Scientist: The target is superoxide dismutase, with this sequence: MRELIEILKEAREELVTPTLTYKNTDLAPVMSKESMDYHFGKLAKGYAKRYNAGEGDDRFNKNGHTLHALFFPQFKKPQGANSPKGQIEAFIKSKFGSYDDLKQEMKEEAMKIQGSGWIFLNNSGNIETIKNHDITGNPKRIIILIDWWEHVWALDYQADKGKYFDNIWRLFDWNVISQRLY

The starting design is a 68-residue minibinder: MNKELFRDAFEFFKKAVDNPALYNGFKGNAFMGLLVFGSPEKRKAWSKLYDELEDGKITAKELLKKLQ

Predicted complex (target, then binder):
Amino acid sequence: MRELIEILKEAREELVTPTLTYKNTDLAPVMSKESMDYHFGKLAKGYAKRYNAGEGDDRFNKNGHTLHALFFPQFKKPQGANSPKGQIEAFIKSKFGSYDDLKQEMKEEAMKIQGSGWIFLNNSGNIETIKNHDITGNPKRIIILIDWWEHVWALDYQADKGKYFDNIWRLFDWNVISQRLY
Amino acid sequence: MNKELFRDAFEFFKKAVDNPALYNGFKGNAFMGLLVFGSPEKRKAWSKLYDELEDGKITAKELLKKLQ
Repeated sequence: MRELIEILKEAREELVTPTLTYKNTDLAPVMSKESMDYHFGKLAKGYAKRYNAGEGDDRFNKNGHTLHALFFPQFKKPQGANSPKGQIEAFIKSKFGSYDDLKQEMKEEAMKIQGSGWIFLNNSGNIETIKNHDITGNPKRIIILIDWWEHVWALDYQADKGKYFDNIWRLFDWNVISQRLY
Repeated sequence: MNKELFRDAFEFFKKAVDNPALYNGFKGNAFMGLLVFGSPEKRKAWSKLYDELEDGKITAKELLKKLQ
């Protein structure tokens, strides 16, 4: 005999694409409007849509949604110098010595990635990578997440994913990232 | 536009289409990668094919045939 509670727990969780605090034009020149229209407007929204409809592979769609729902809310309109402040600054200095050292270490690890994936800083100060969308462990440990799929850099950067990596730091909303620490 | 990058992306999509172990969503990601390497004309025309693939109106194999 199935209890109502068990039936409700078996109901498919609805995934919701986050509402961004910025317009698709606002991340230029780091990420063009056209890149955002394809990447956020079609691809990222598609993961939630397919999962909610029970279409395709549930793990792939749920993971793709989870990663993109962490990725896009990290950003704000780029402004001149963009450096971490407060809790996240202290965390970075404690774990890496400097903001520049963090960026360099993450770049070195990202350049070792073969194929498509992600690179992230976790809330313990370790740098990790994800193959494709294959999340292992708790995604809540992710505090800074960088997409390493070709669809993110190709339109704006062609083959120069190093320049993509160097430029993305201009976009980070350090208030959002700091909230992920704890 | 680097023609070698476009060709490599096209070959990647073809391999993804032929691989039965890959998820259909992965094949869509591979096509999105090819789309963003394409010319503006190809991107405009192929954006509609991407929508059809995602709506289940065509398969990845049918999509590949339309590109050739």

How does it sit on the target?

Colleague: The structures and binding effects here are all computed predictions, not experimental results. The binder's second helix supplies much of the interface. Its Phe26 lies against target Phe60, Asn132 and Trp149, its Asn29 hydrogen-bonds to target Tyr47 and His133, and its Met32 and Leu35 meet target Tyr38. On the third helix, binder Arg43, Asp51, Glu54 and Asp55 form salt bridges with target Glu34, Lys42, Arg50 and Lys49, respectively.

Scientist: Binder Tyr23 sits in a loop, against target Asp57 and Phe60. What does Y23S do?

Colleague: It is predicted to strengthen binding greatly. Serine keeps the contact with Asp57 but no longer reaches Phe60. Elsewhere, binder Val36 gains target His151 and Ala154, while binder Leu5 loses target Gln158 and binder Phe26 loses target Trp149. Removing the bulky ring may let the second helix settle differently. This variant becomes the reference, the design that substitutions are made in and compared with.

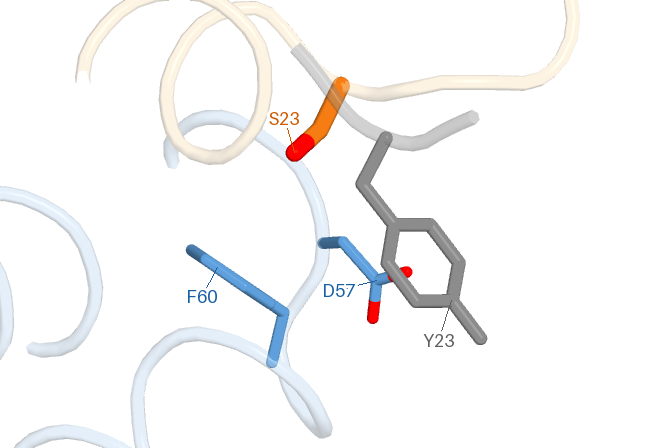
Y23S near target Asp57 and Phe60, with the old side chain in gray, the new one in orange and target residues in blue. Each close-up shows one of several predicted models, with close polar atoms joined by dashes; the text counts only contacts that most of the models share.

Scientist: In that reference, Phe37 on the binder's second helix touches target Glu150, Trp153 and Ala154. How does F37R fare?

Colleague: Predicted affinity increases sharply. Arginine stays against Ala154, forms a salt bridge with Glu150 and hydrogen-bonds to the backbone of target Gln158. A positive, hydrogen-donating group probably suits this acidic spot better than a nonpolar ring. F37R joins Y23S in the reference.

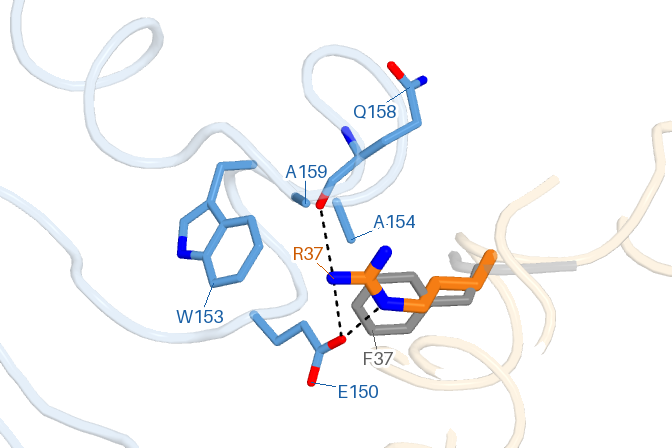
F37R with target Glu150, Trp153, Ala154, Gln158 and Ala159.

Scientist: Leu5, on the binder's first helix, rests against target Ala159. What about L5G?

Colleague: It is predicted to be tolerated, with binding about the same. Glycine makes no lasting contact with the target, which suggests that touching Ala159 is worth little in this setting. The reference keeps Leu5.

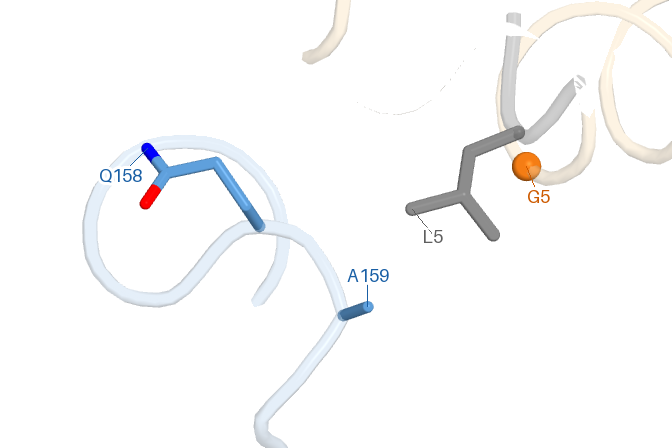
L5G beside target Gln158 and Ala159.

Scientist: Binder Met32, in the second helix, lies among target Tyr38, Leu43 and His151. What happens with M32F?

Colleague: That variant is expected to be a much weaker binder. Phenylalanine touches the same residues, so its partners alone don't explain the result. Other contacts shift both ways: binder Asn29 loses target Leu43 and binder Val36 loses target Tyr38, while binder Ser47 gains a hydrogen bond to target Lys42. A rigid ring may fit this space less well than flexible methionine, which stays.

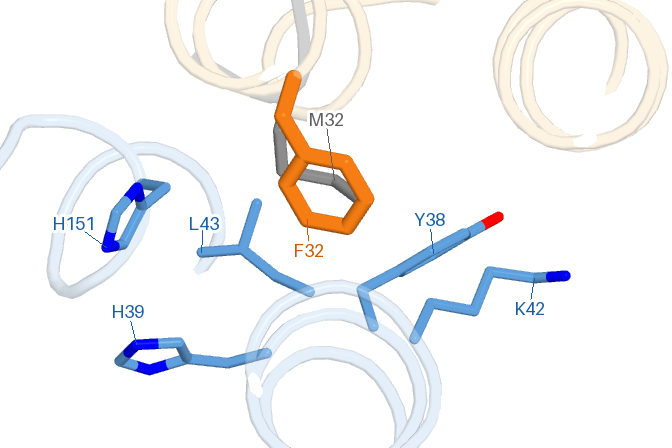
M32F among target Tyr38, His39, Lys42, Leu43 and His151.

Scientist: On the same helix, binder Phe26 currently contacts target Phe60, Asn132 and Trp149. What is the prediction for F26E?

Colleague: Predicted affinity is essentially unchanged. Glutamate keeps only Phe60 of those partners and sits near the like charge of target Asp57. Both changes look unfavorable, so the contacts don't account for the tolerance. The reference stays as it is.

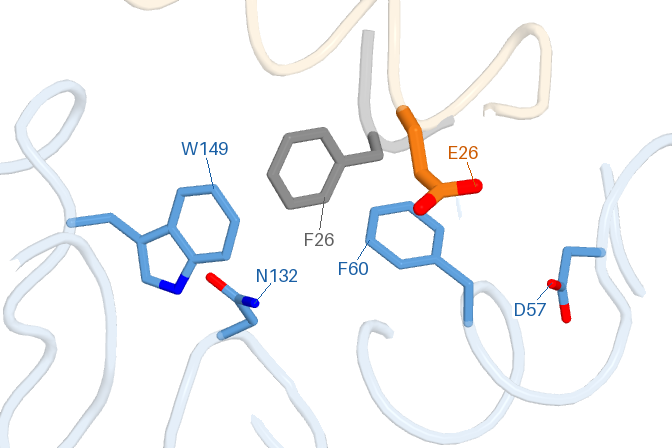
F26E with target Asp57, Phe60, Asn132 and Trp149.

Scientist: And F26I, replacing that same ring?

Colleague: It is predicted to bind worse. Like glutamate, isoleucine keeps target Phe60 and loses Asn132 and Trp149, so those losses can't be the whole reason. Isoleucine branches close to the backbone, which may be awkward at this point in the helix. Phe26 remains.

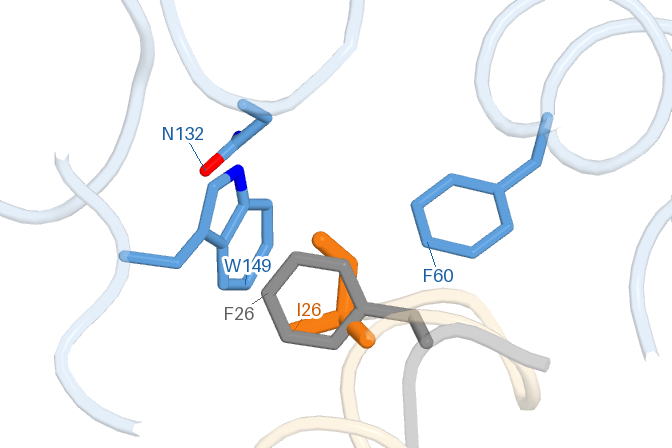
F26I with target Phe60, Asn132 and Trp149.

Scientist: Phe12, on the binder's first helix, only grazes target Ser116. What does F12R do?

Colleague: It is predicted to be advantageous. Arg12 forms a salt bridge with target Glu150, which already pairs with binder Arg37. Binder Leu5 also regains target Gln158, although binder Asn29 and Met32 lose some packing. The likely gain comes from trading a little-used ring for a charge that complements the target. The reference now carries Y23S+F37R+F12R.

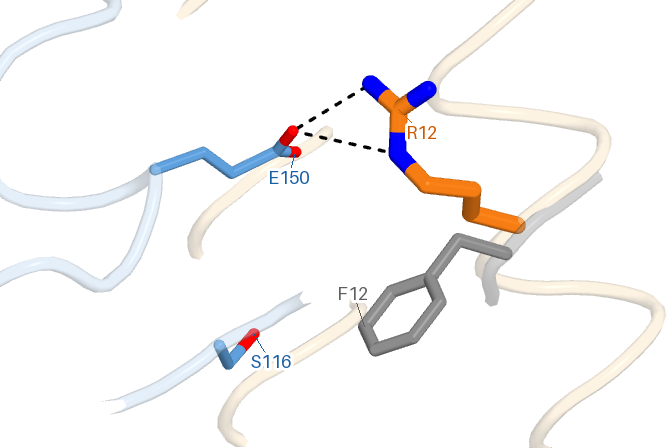
F12R near target Ser116 and Glu150.

Scientist: Binder Leu5 now touches both Gln158 and Ala159 of the target. How does L5G fare in this background?

Colleague: Here it is predicted to weaken binding. Glycine loses those contacts, and binder Arg37 loses its hydrogen bond to the Gln158 backbone. Leucine may matter more once it helps seat the binder against that target loop, so tolerance in one background needn't carry over to another. Leu5 is kept.

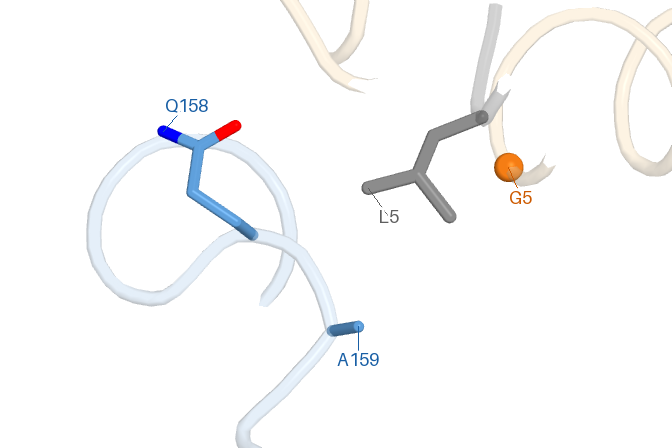
L5G with target Gln158 and Ala159.

Scientist: Binder Phe26 still lies against target Phe60, Asn132 and Trp149. What about F26Q?

Colleague: It is predicted to bind about as well as the reference. Glutamine touches only Phe60, and binder Asn29 gains that residue too while losing its hydrogen bond to target His133. Glutamine, glutamate and phenylalanine all lack isoleucine's branch near the backbone, so shape may count for more here than hydrophobicity. The substitution isn't carried forward.

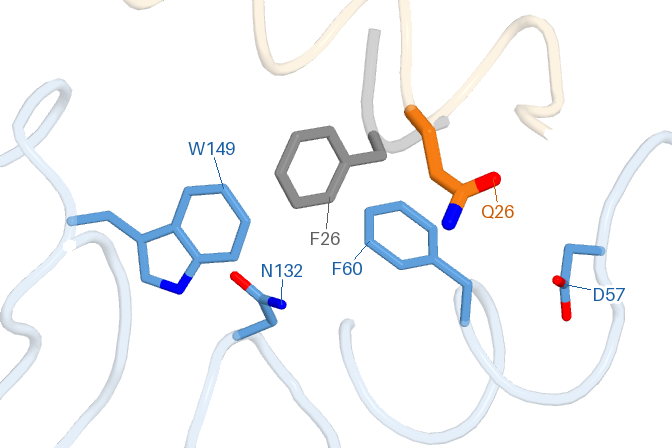
F26Q with target Asp57, Phe60, Asn132 and Trp149.

Scientist: Asn29, in the binder's second helix, hydrogen-bonds to target Tyr47 and His133 and leans on Trp149. What follows from N29M?

Colleague: Predicted affinity decreases steeply. Methionine touches target Leu43, Tyr47, Phe60, Trp149 and His151, but makes neither hydrogen bond. Binder Arg43 also loses a backbone hydrogen bond with target Tyr38. Broader nonpolar contact apparently can't replace a small, well-placed amide, and the reference retains Asn29.

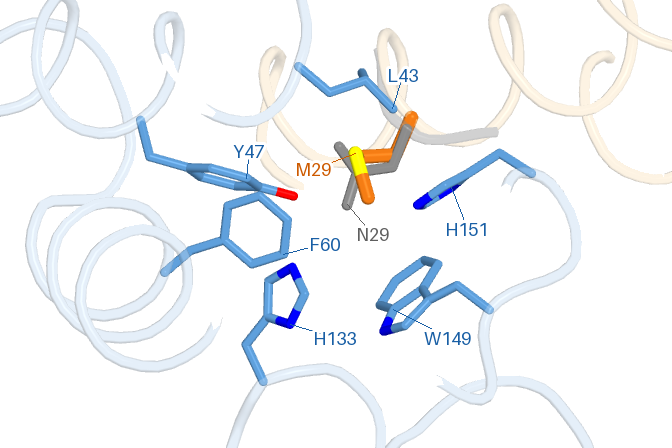
N29M among target Leu43, Tyr47, Phe60, His133, Trp149 and His151.

Scientist: On the binder's third helix, Tyr50 lies against target Lys42. How does Y50M do?

Colleague: It is predicted to be very damaging. The variant has no reliable placement on the target, so its contacts can't be described. Perhaps the flat ring gives the lysine's hydrocarbon chain a surface that methionine can't supply. Tyr50 stays.

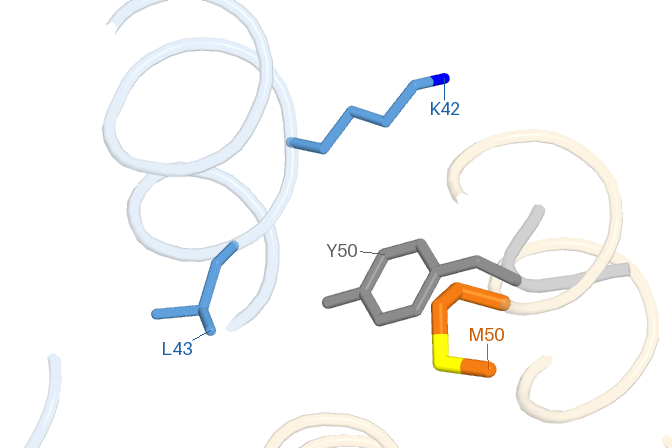
Y50M overlaid on the reference pose, with target Lys42 and Leu43.

Scientist: What about Y50D, at that same contact with target Lys42?

Colleague: It is predicted to bind far worse. Aspartate still touches Lys42 and even forms a salt bridge with it, so the contacts don't explain the drop. Since binder Asp51 already pairs with that lysine, another acid may add too little to make up for the ring. The reference is unchanged.

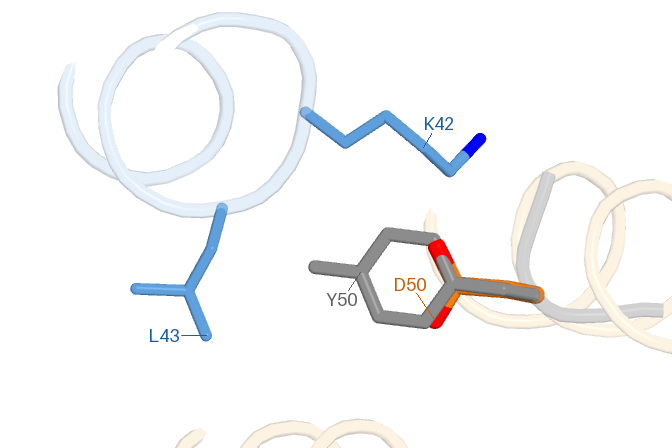
Y50D beside target Lys42 and Leu43.

Scientist: And Y50V, in place of that tyrosine?

Colleague: It is expected to be a far weaker binder and is not kept. How it would sit on the target is uncertain. With flexible, acidic and branched replacements all faring poorly, the tyrosine's size or aromatic shape is probably what matters.

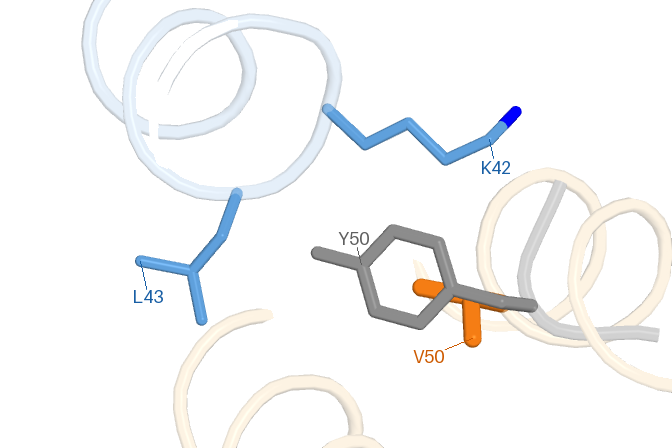
Y50V overlaid on the reference pose, with target Lys42 and Leu43.

Scientist: Binder Arg37 pairs with target Glu150, touches Ala154 and bonds to the Gln158 backbone. What does R37H do?

Colleague: It is predicted to weaken binding. Histidine keeps Ala154 and hydrogen-bonds to Glu150, but the salt bridge and the backbone bond are gone. Histidine is shorter and mostly neutral, which suggests, as the comparison with phenylalanine does, that this site rewards charge and reach. Arg37 is retained.

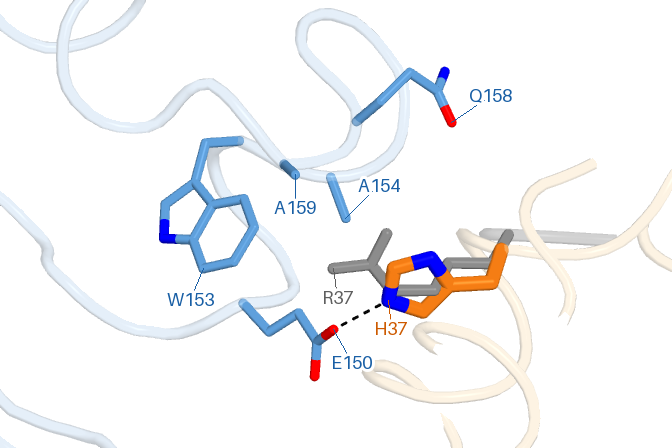
R37H with target Glu150, Trp153, Ala154, Gln158 and Ala159.

Scientist: Leu35, on the binder's second helix, sits against target Tyr38. What happens with L35E?

Colleague: Predicted affinity decreases greatly, and no dependable bound arrangement emerges. A plausible reason is that glutamate replaces a nonpolar contact with a charge that is costly to shield from water. Leu35 stays.

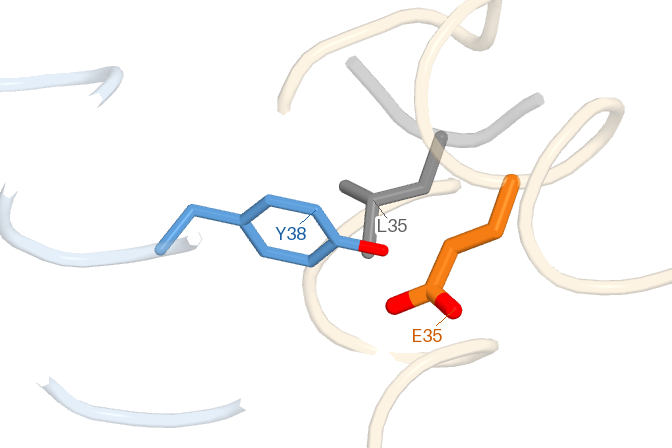
L35E beside target Tyr38.

Scientist: Binder Gly25, also in the second helix, just brushes target Arg50 and Phe60. How does G25L fare?

Colleague: It is predicted to be severely damaging. The modelled complex is too uncertain to read contacts from, but there may be no room for leucine where the helix passes the target. The reference keeps Gly25.

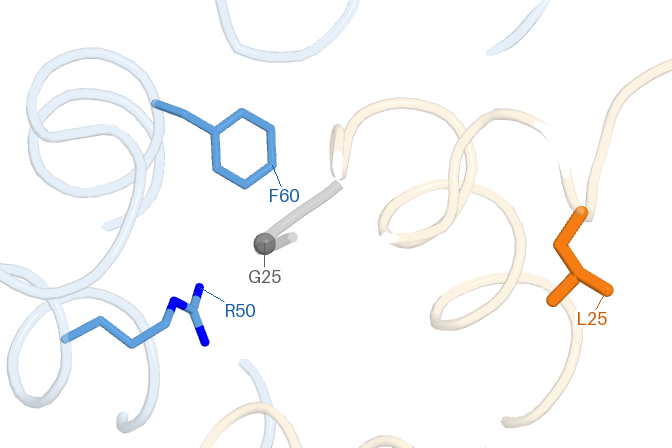
G25L overlaid on the reference pose, with target Arg50 and Phe60.

Scientist: Which design comes out best overall?

Colleague: The one with Y23S+F37R+F12R. It is predicted to bind far better than the start, and its interface is modelled with confidence. Its sequence is: MNKELFRDAFERFKKAVDNPALSNGFKGNAFMGLLVRGSPEKRKAWSKLYDELEDGKITAKELLKKLQ

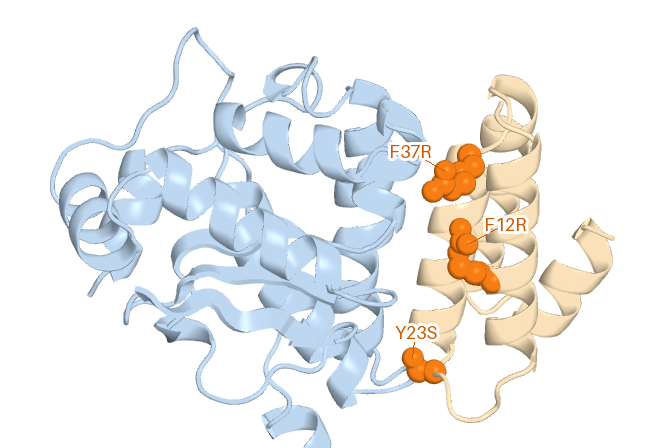
The whole final complex, with the target in pale blue, the binder in pale orange and the Y23S+F37R+F12R side chains as orange spheres.

Scientist: So what does this target want from a binder?

Colleague: The predictions favor arginines at binder positions 12 and 37, within reach of target Glu150, and serine over tyrosine at loop position 23. Along the binder's second helix, they favor tiny Gly25, hydrogen-bonding Asn29 facing target Tyr47 and His133, and flexible Met32 and nonpolar Leu35 against target Tyr38. They also favor keeping binder Tyr50 against target Lys42 and, with both arginines present, binder Leu5 against target Gln158 and Ala159. The third helix's salt bridges persist, though no variant tests them.

Binder position 26 is more forgiving, accepting glutamate or glutamine but not isoleucine. The predictions argue against bulk at 25, methionine at 29, a rigid ring at 32, an acid at 35, losing the charge at 37 and removing the ring at 50, even in exchange for a salt bridge.